The starting design was a nanobody directed at the RNA 2',3'-cyclic phosphodiesterase of Candidatus Azambacteria. Residues are numbered sequentially along each chain, not by an antibody scheme.

Target: MYMTKRLFVSIALPIEWQDVLMNYCEQFPLKDVRWTSKENIHITACFLGDAEEERTGEIKEKLKELCVRTAPFSLAFEKISFAPPGMQARMVWAVFEESNAYRRLVEEMQKELQSFLAVEPHKEIIPHATLARFKNPALAQEIDITKTQCALSAFDVRSVELMESRLDPAGVRYEKLETFPLSAYA

Starting nanobody: DVQLVESGGGSVQAGGSLRLSCAASGRTSGFYSMAWFRQAPGKEREFVVAIGWTSGRASYADSVKGRFTISVDNAKDTVYLQMNSLKPEDTAVYYCAAIIYPDHRREDADYWGLGTQVTVSS

Here is the predicted structure of the unmutated complex.
């Protein structure tokens, strides 16, 4: 018998951004949405899926090796928008500006962790944090969620976190397993 | 837009086999993966299996490993679920799902089919 953990690698947002993002969204009549709890708001850098518990150590070693050779970088907030882009909307995202550093980190992470991926790496790399999910796409047609501006600027990404996702009766819960500093110097 | 249509459900005696199909239409080139979920009466919807849209790599729930096999035919934009050694516990409505933006949660997907009934009698 073996145990598995549902794993992902995340980038945390500044803690003060949690309230700013939720307060921005409160000004819109968003009905029948499932909100991400403030403490769970994050950017997913890599989704690993179900991993055998005894292989978690290999994942941590590869993340450590990658992160010690990655310099910290900045992500600039762009906008709140309905998502996914170019498709029928089912989410609300905090979207960040394109970043070559973020793209390289994600691509390297996918390559180094390829043997642990449950499914294929995602081809489109858009830095974002999911704020809400909903079932009725008419919401995105009736509300212009970009109507006003969210006053956020940029933050430094100085670490990534290996996270476990657990489903409780009360909803999804994320547990931090380890933090990996980005410790290379540019 | 994306539409998913399941077929192949039905009734079978325990130990039997069924093959489900899920035909996808619309903008399928952006798919990350497809999955099957199931929901028995009075229970929460549960994950059964996922398959990478391009890679064909599959991940199975423990309860179906060794009995169920998923495959993808990208020429037909269709996913198949071969269900062997069926048990009464496999009785459920089976839903096809498409994932564009993977979520570390198992219970959600970007598109859902309407479901097909599978009944396994003892």
């Amino acid at each position: 018998m073996y145990m598995t953990k549902r794993l992902f690698v995340s980038i945390a947002l500044p803690i003060e951004w949690q309230d700013v993002l939720m307060n921005y969204c409160e000004q819109f009549p968003l009905k029948d949405v499932r909100w991400t709890s403030k403490e769970n708001i994050h950017i997913t850098a890599c989704f690993l899926g179900d991993a055998e518990e005894e292989r978690t150590g290999e994942i941590k070693e590869k993340l450590k090796e990658l992160c010690v050779r990655t310099a910290p970088f900045s992500l600039a907030f762009e906008k709140i928008s309905f998502a996914p882009p170019g498709m029928q909307a089912r989410m609300v995202w905090a979207v960040f500006e394109e970043s070559n550093a973020y793209r390289r980190l994600v691509e390297e992470m996918q390559k180094e962790l390829q043997s642990f991926l449950a499914v294929e790496p995602h081809k489109e790399i858009i830095p974002h944090a999911t704020l809400a999910r909903f079932k009725n796409p008419a919401l995105a047609q009736e509300i212009d969620i970009t109507k006003t501006q969210c006053a956020l600027s940029a933050f430094d990404v100085r670490s990534v976190e290996l996270m476990e996702s657990r489903l409780d009766p009360a909803g999804v819960r994320y547990e931090k397993l380890e933090t990996f500093p980005l410790s290379a110097y540019a | 837009d994306v539409q998913l249509v399941e077929s192949g459900g039905g009734s079978v005696q325990a130990g039997g086999s069924l093959r489900l199909s899920c035909a996808a239409s619309g903008r399928t080139s952006g798919f990350y993966s497809m999955a099957w979920f199931r929901q028995a009466p009075g229970k929460e919807r549960e994950f059964v299996v996922a398959i990478g849209w391009t890679s064909g790599r599959a991940s199975y729930a423990d309860s179906v490993k060794g009995r169920f096999t998923i495959s993808v035919d990208n020429a037909k934009d269709t996913v198949y679920l071969q269900m062997n050694s069926l048990k009464p516990e496999d009785t459920a409505v089976y839903y096809c799902a498409a994932i564009i933006y993977p979520d570390h949660r198992r219970e959600d997907a970007d598109y859902w089919g309407l479901g097909t009934q599978v009944t396994v009698s003892s």

All structures and binding changes here came from computation, and none was measured.

CDR3 supplied most of the interface. Its Y101 lay against the target's P84, M91, W93 and H122, and its H104 sat among target F8, H42, T44, F47 and Y174. Binder D103, D108 and D110 formed salt bridges with target R133, R34 and R90, respectively, while CDR1 and CDR2 met the target loop around E120. Each variant was compared with the template, the best design up to that point.

The first replacement was G30L, at a CDR1 glycine with no steady target contact. Predicted affinity was much higher, and this variant became the template. The leucine rested against target E124, and binder Y101 gained contacts with target H128 and R133. A side chain here probably reached surface that glycine had left uncovered.

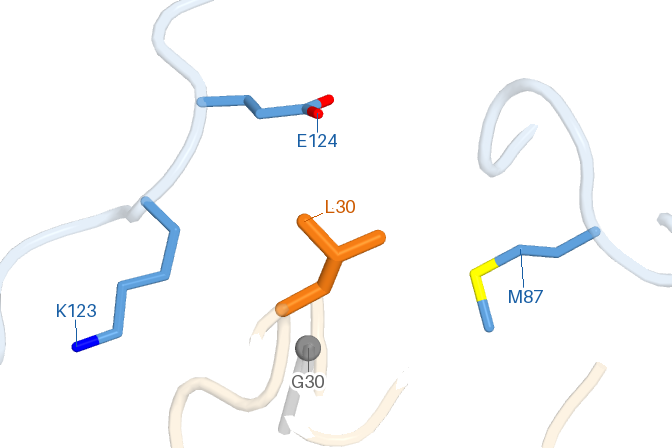
G30L near target M87, K123 and E124, with the old side chain gray, the new one orange and target residues blue. Each close-up shows one of several predicted models, with close polar atoms joined by dashes; some don't hold up in repeat predictions, and the text doesn't count them.

R106Y, in CDR3, replaced an arginine that formed a salt bridge with target D50 but lay near the like-charged target R6. It was predicted to weaken binding. The tyrosine leaned on R6, and the salt bridge was gone, suggesting that the charge pair was worth more than relief from repulsion.

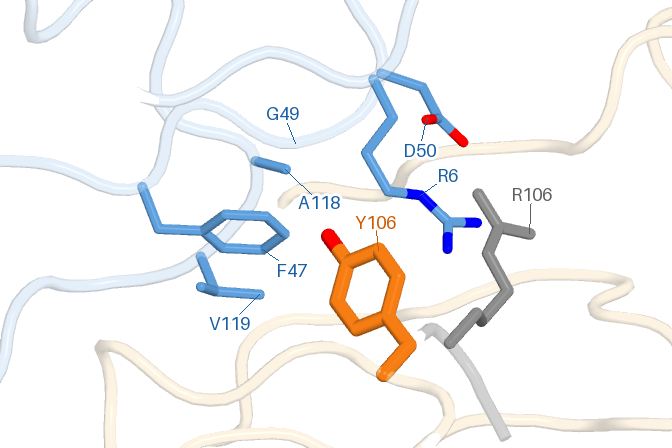
R106Y with nearby target residues, including R6, F47 and D50.

In CDR2, S55 hydrogen-bonded to target E120 through both backbone and side chain. With S55G, predicted affinity was lower. The glycine only grazed target A118 and made neither bond. Removing the hydroxyl and loosening the backbone likely undid this anchor.

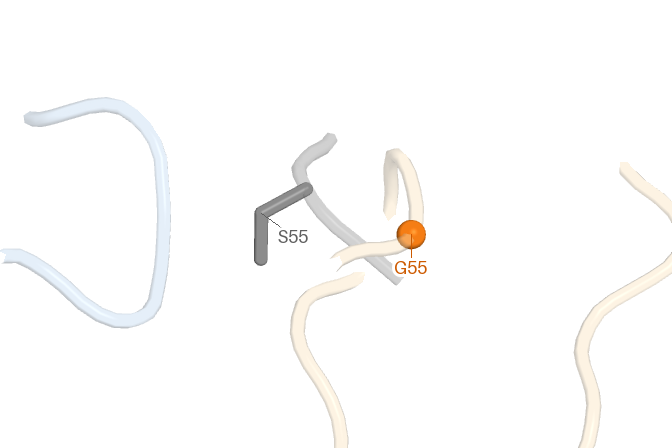
S55G, with the old binder overlaid on the new pose and no target residue near enough to draw.

Y111R altered a CDR3 tyrosine that lay against target M87 and R90 and hydrogen-bonded to the backbone of target Q88. The model predicted weaker binding. The arginine scarcely reached Q88, and a flexible, positive side chain was probably a poor substitute for a flat ring beside R90.

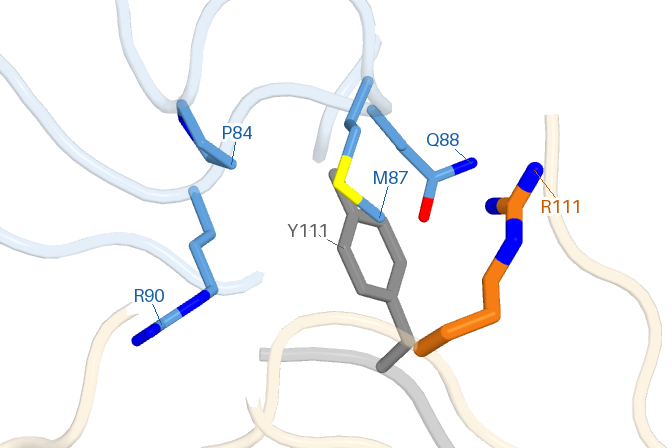
Y111R beside target P84, M87, Q88 and R90.

Y32W enlarged the CDR1 ring resting on target E120 and H122. Predicted affinity fell. Tryptophan kept those contacts and added target F47, but binder T54 lost a hydrogen bond to E120 and binder H104 lost its hold on target T44. The extra bulk may have displaced neighbouring loops.

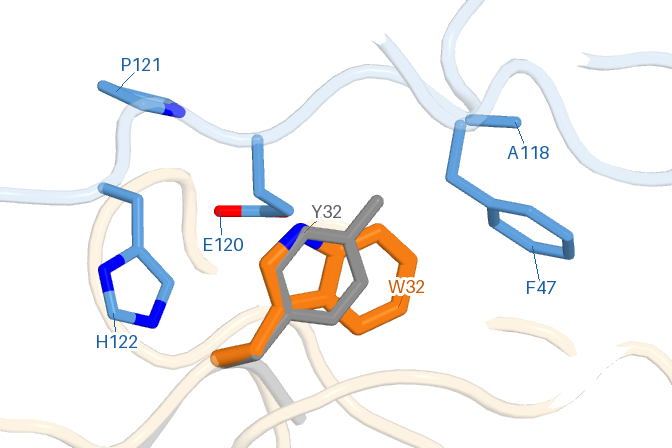
Y32W among target residues including F47, E120 and H122.

The next variant combined S29I and Y32N in CDR1, where S29 brushed target K123 and Y32 lay on target E120 and H122. The pair was predicted to weaken binding. Isoleucine found no steady partner, while asparagine bonded to the E120 backbone but left H122. Losing the ring was a plausible cause, though this variant could not separate the two replacements.

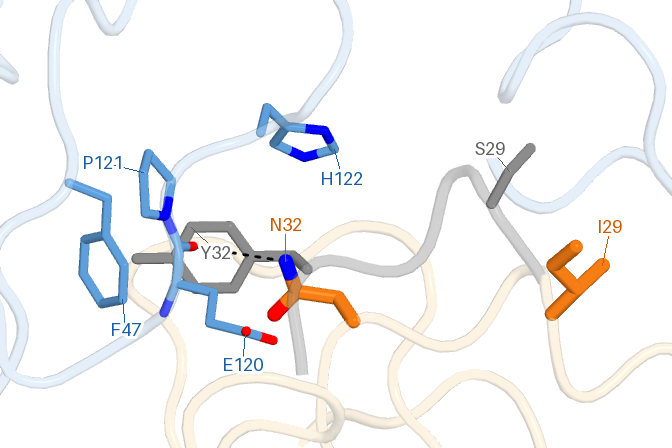
S29I and Y32N, shown with target F47, E120, P121 and H122.

I100V shortened a CDR3 side chain in contact with target M87. Predicted affinity rose, and the valine was carried forward. It still touched M87, while binder R27 gained a salt bridge with target E124 and binder Y111 settled against target Q88. The smaller residue may have let its neighbours fit better, but hydrogen bonds were also lost elsewhere, so the explanation remained uncertain.

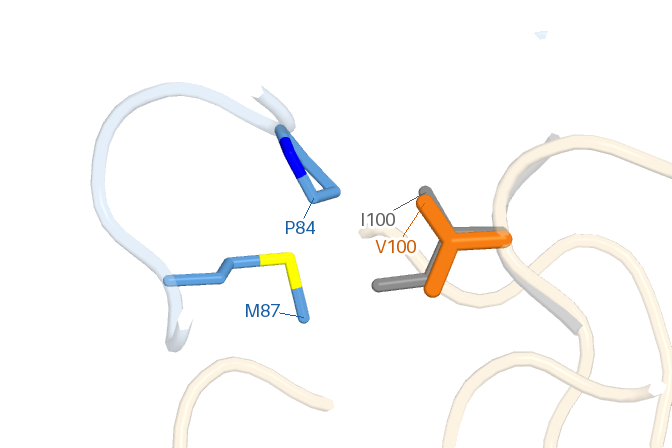
I100V next to target P84 and M87.

Binder P102, in CDR3, sat against target F47. P102W gave a lower predicted affinity. The tryptophan reached target F8, S165 and Y174 as well, but binder H104 lost F8 and binder D108 lost its salt bridge with target R34. The large ring probably competed with H104 for space, and proline's rigidity may also have been missed.

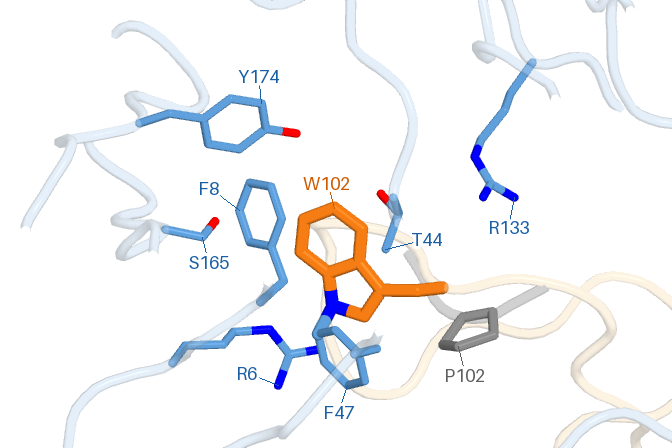
P102W among target residues including F8, F47, S165 and Y174.

H104Y exchanged the CDR3 ring lying among target F8, F47 and Y174, at a position whose backbone bonded to target R6. Predicted affinity was about the same, so the template kept histidine. Tyrosine preserved those contacts and hydrogen-bonded to target H42 and T44, as histidine had in the starting design. The pocket apparently accepted either polar ring.

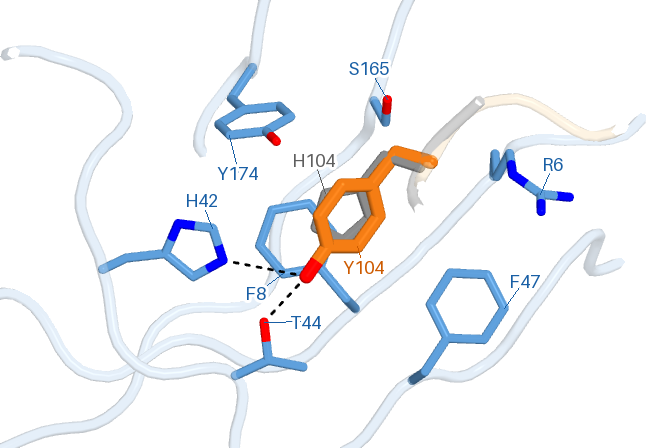
H104Y surrounded by target residues including F8, H42, T44, F47 and Y174.

In CDR2, T54 touched target P121 and bonded through its backbone to target E120. T54V left predicted binding essentially unchanged and was not adopted. Valine, similar in shape, kept both interactions, suggesting that the hydroxyl mattered little.

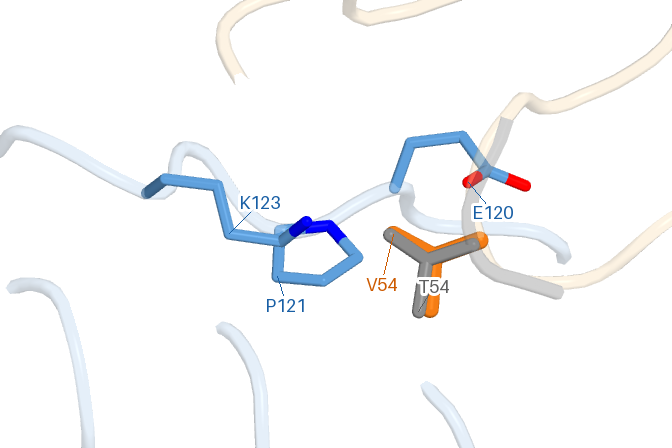
T54V beside target E120, P121 and K123.

S29V replaced the CDR1 serine that only brushed target K123. Predicted affinity hardly moved, and the serine stayed. Valine made the same glancing contact, as might be expected at the rim of an interface.

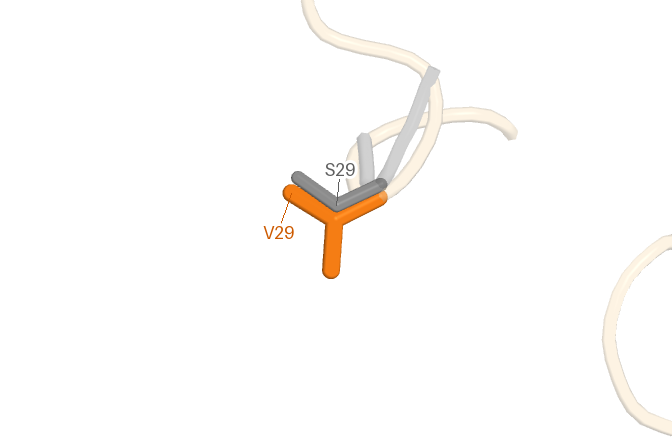
S29V, with no target residue near enough to draw.

Y32N was then tried alone, removing the ring from target E120 and H122. It was predicted to weaken binding. Asparagine hydrogen-bonded to the backbone of target E120 and P121 but did not reach H122. The new bonds apparently could not make up for the lost aromatic surface.

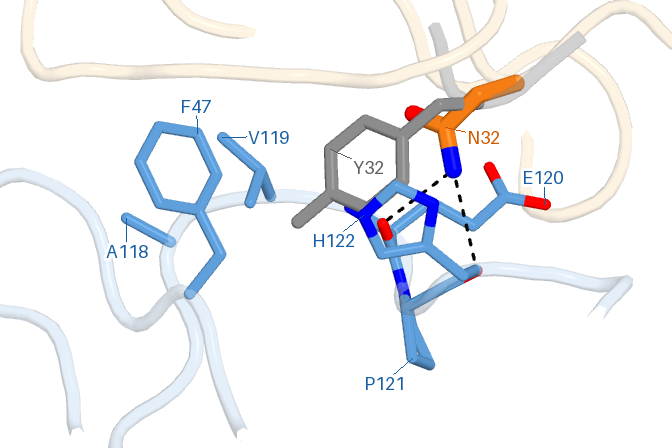
Y32N near target residues including E120, P121 and H122.

R105G and E107Y were made together in CDR3. R105 had pressed against the like-charged target R34, and E107 had made only faint contact with target L167. The pair was predicted to strengthen binding, and both entered the template. Glycine made light contacts, while the tyrosine lay against target R6 and hydrogen-bonded to target D50. Binder R106 now contacted R6 through its backbone and L167 as well. Reduced crowding of positive charges, the new ring or a rearranged loop could each have helped, and neither replacement could be credited alone.

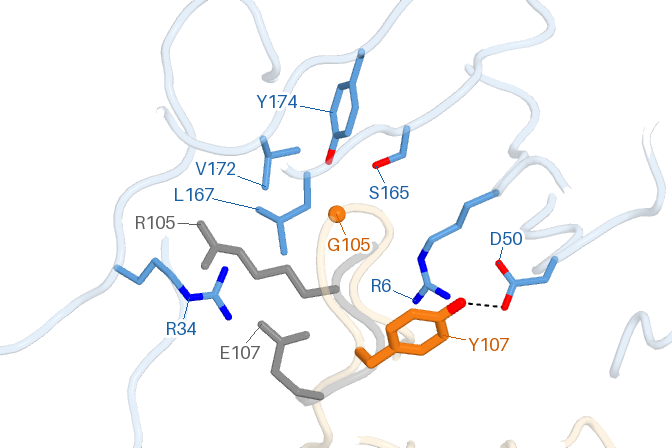
R105G and E107Y with target residues including R6, R34, D50 and L167.

R106Y was tested again in this template, where the arginine lay along target R34, L167 and V172 and made a backbone bond to target R6. Predicted affinity was lower. The tyrosine moved to target F47, and binder P102 and D103 lost backbone bonds to target R133 and R6, respectively. Since arginine was preferred with or without the D50 salt bridge, its long, flexible shape may also have helped to seat the loop.

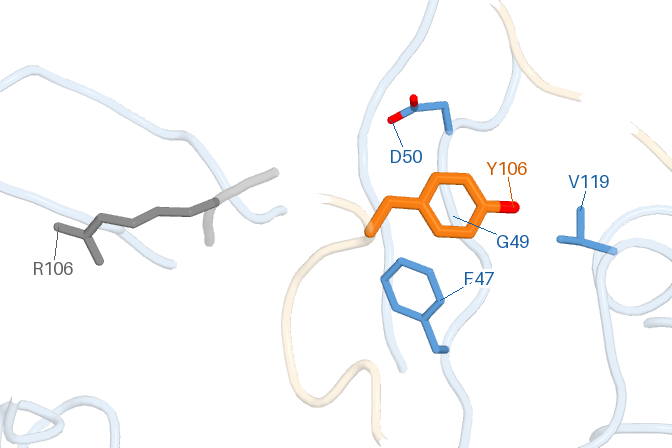
R106Y near target F47, G49, D50 and V119, with the old binder overlaid on the new pose.

Y32G removed the side chain that rested on target E120 and H122 and bonded to the E120 backbone. Predicted binding weakened. Glycine only skimmed that loop, and new hydrogen bonds from binder L30 and S33 did not compensate. With larger and smaller residues both disfavoured, tyrosine seemed to be the size that fitted.

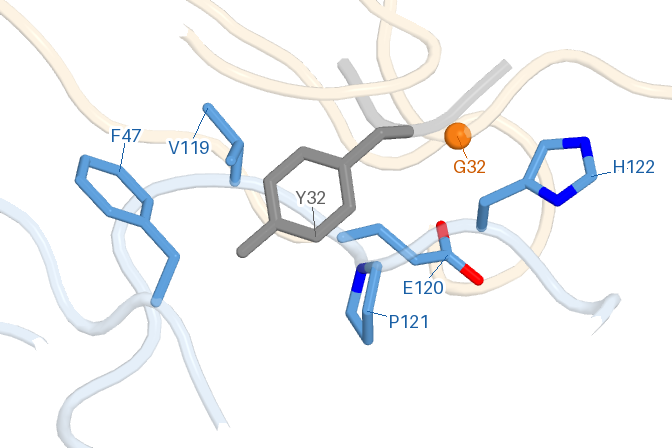
Y32G beside target residues including E120, P121 and H122.

Y111L replaced the tyrosine spanning target M87, Q88 and R90 and bonded to the Q88 backbone. Predicted affinity was much lower. Leucine retained only M87, and binder D1 also lost contact with Q88. As with arginine here, the likely cost was the loss of a broad ring carrying a hydroxyl.

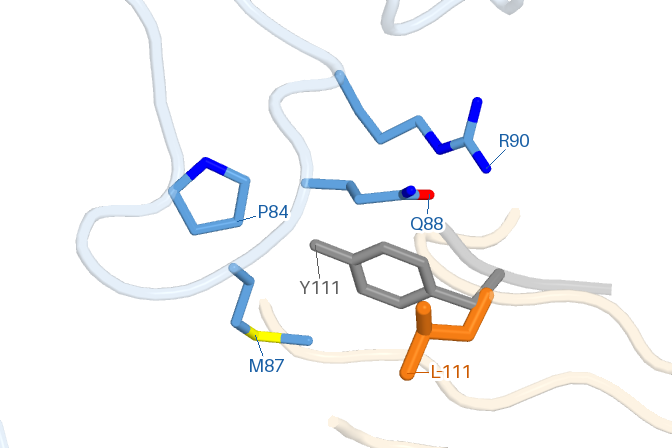
Y111L with target P84, M87, Q88 and R90.

L30H changed the CDR1 leucine that touched target M87 and E124. It was predicted to strengthen binding, and the histidine was kept. It lay against target K123 instead. A polar ring may suit this charged loop better than leucine, although the contacts alone did not explain the gain.

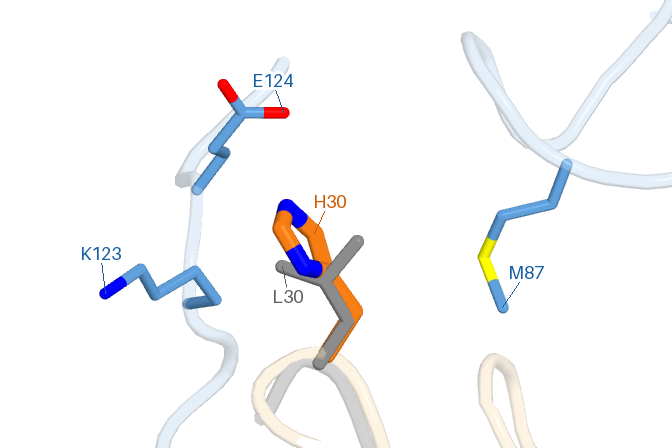
L30H near target M87, K123 and E124.

That variant was the best design overall. It differed from the start by G30H, I100V, R105G and E107Y, its predicted affinity was much higher, and its interface was modelled with confidence.

Final nanobody: DVQLVESGGGSVQAGGSLRLSCAASGRTSHFYSMAWFRQAPGKEREFVVAIGWTSGRASYADSVKGRFTISVDNAKDTVYLQMNSLKPEDTAVYYCAAIVYPDHGRYDADYWGLGTQVTVSS

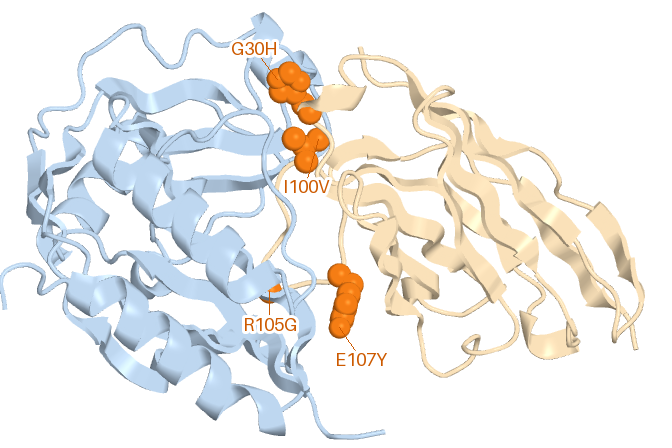
The final complex, with the target pale blue, the binder pale orange and side chains that differ from the start as orange spheres.

For this target, the predictions favoured an interface built on CDR3, with a compact proline at binder position 102 against target F47 and a polar ring, histidine or tyrosine, at 104 in the pocket around target F8, T44 and Y174. Binder Y101 and the aspartates facing target R34 and R133 stayed engaged, though they were never varied. Tyrosine was preferred at 111, across target M87, Q88 and R90, and at 32, against target E120 and H122, with serine at 55 bonding to E120.

The predictions also favoured a side chain at binder position 30 that reached target K123 or E124, histidine being the best tried, along with valine at 100, arginine at 106, and glycine at 105 together with tyrosine at 107. Positions 29 and 54 tolerated valine without benefit. They argued against tryptophan at 32 or 102, tyrosine at 106, glycine at 55, and giving up the tyrosine at 32 or 111. Added contacts did not ensure higher predicted affinity when they came at a neighbour's expense.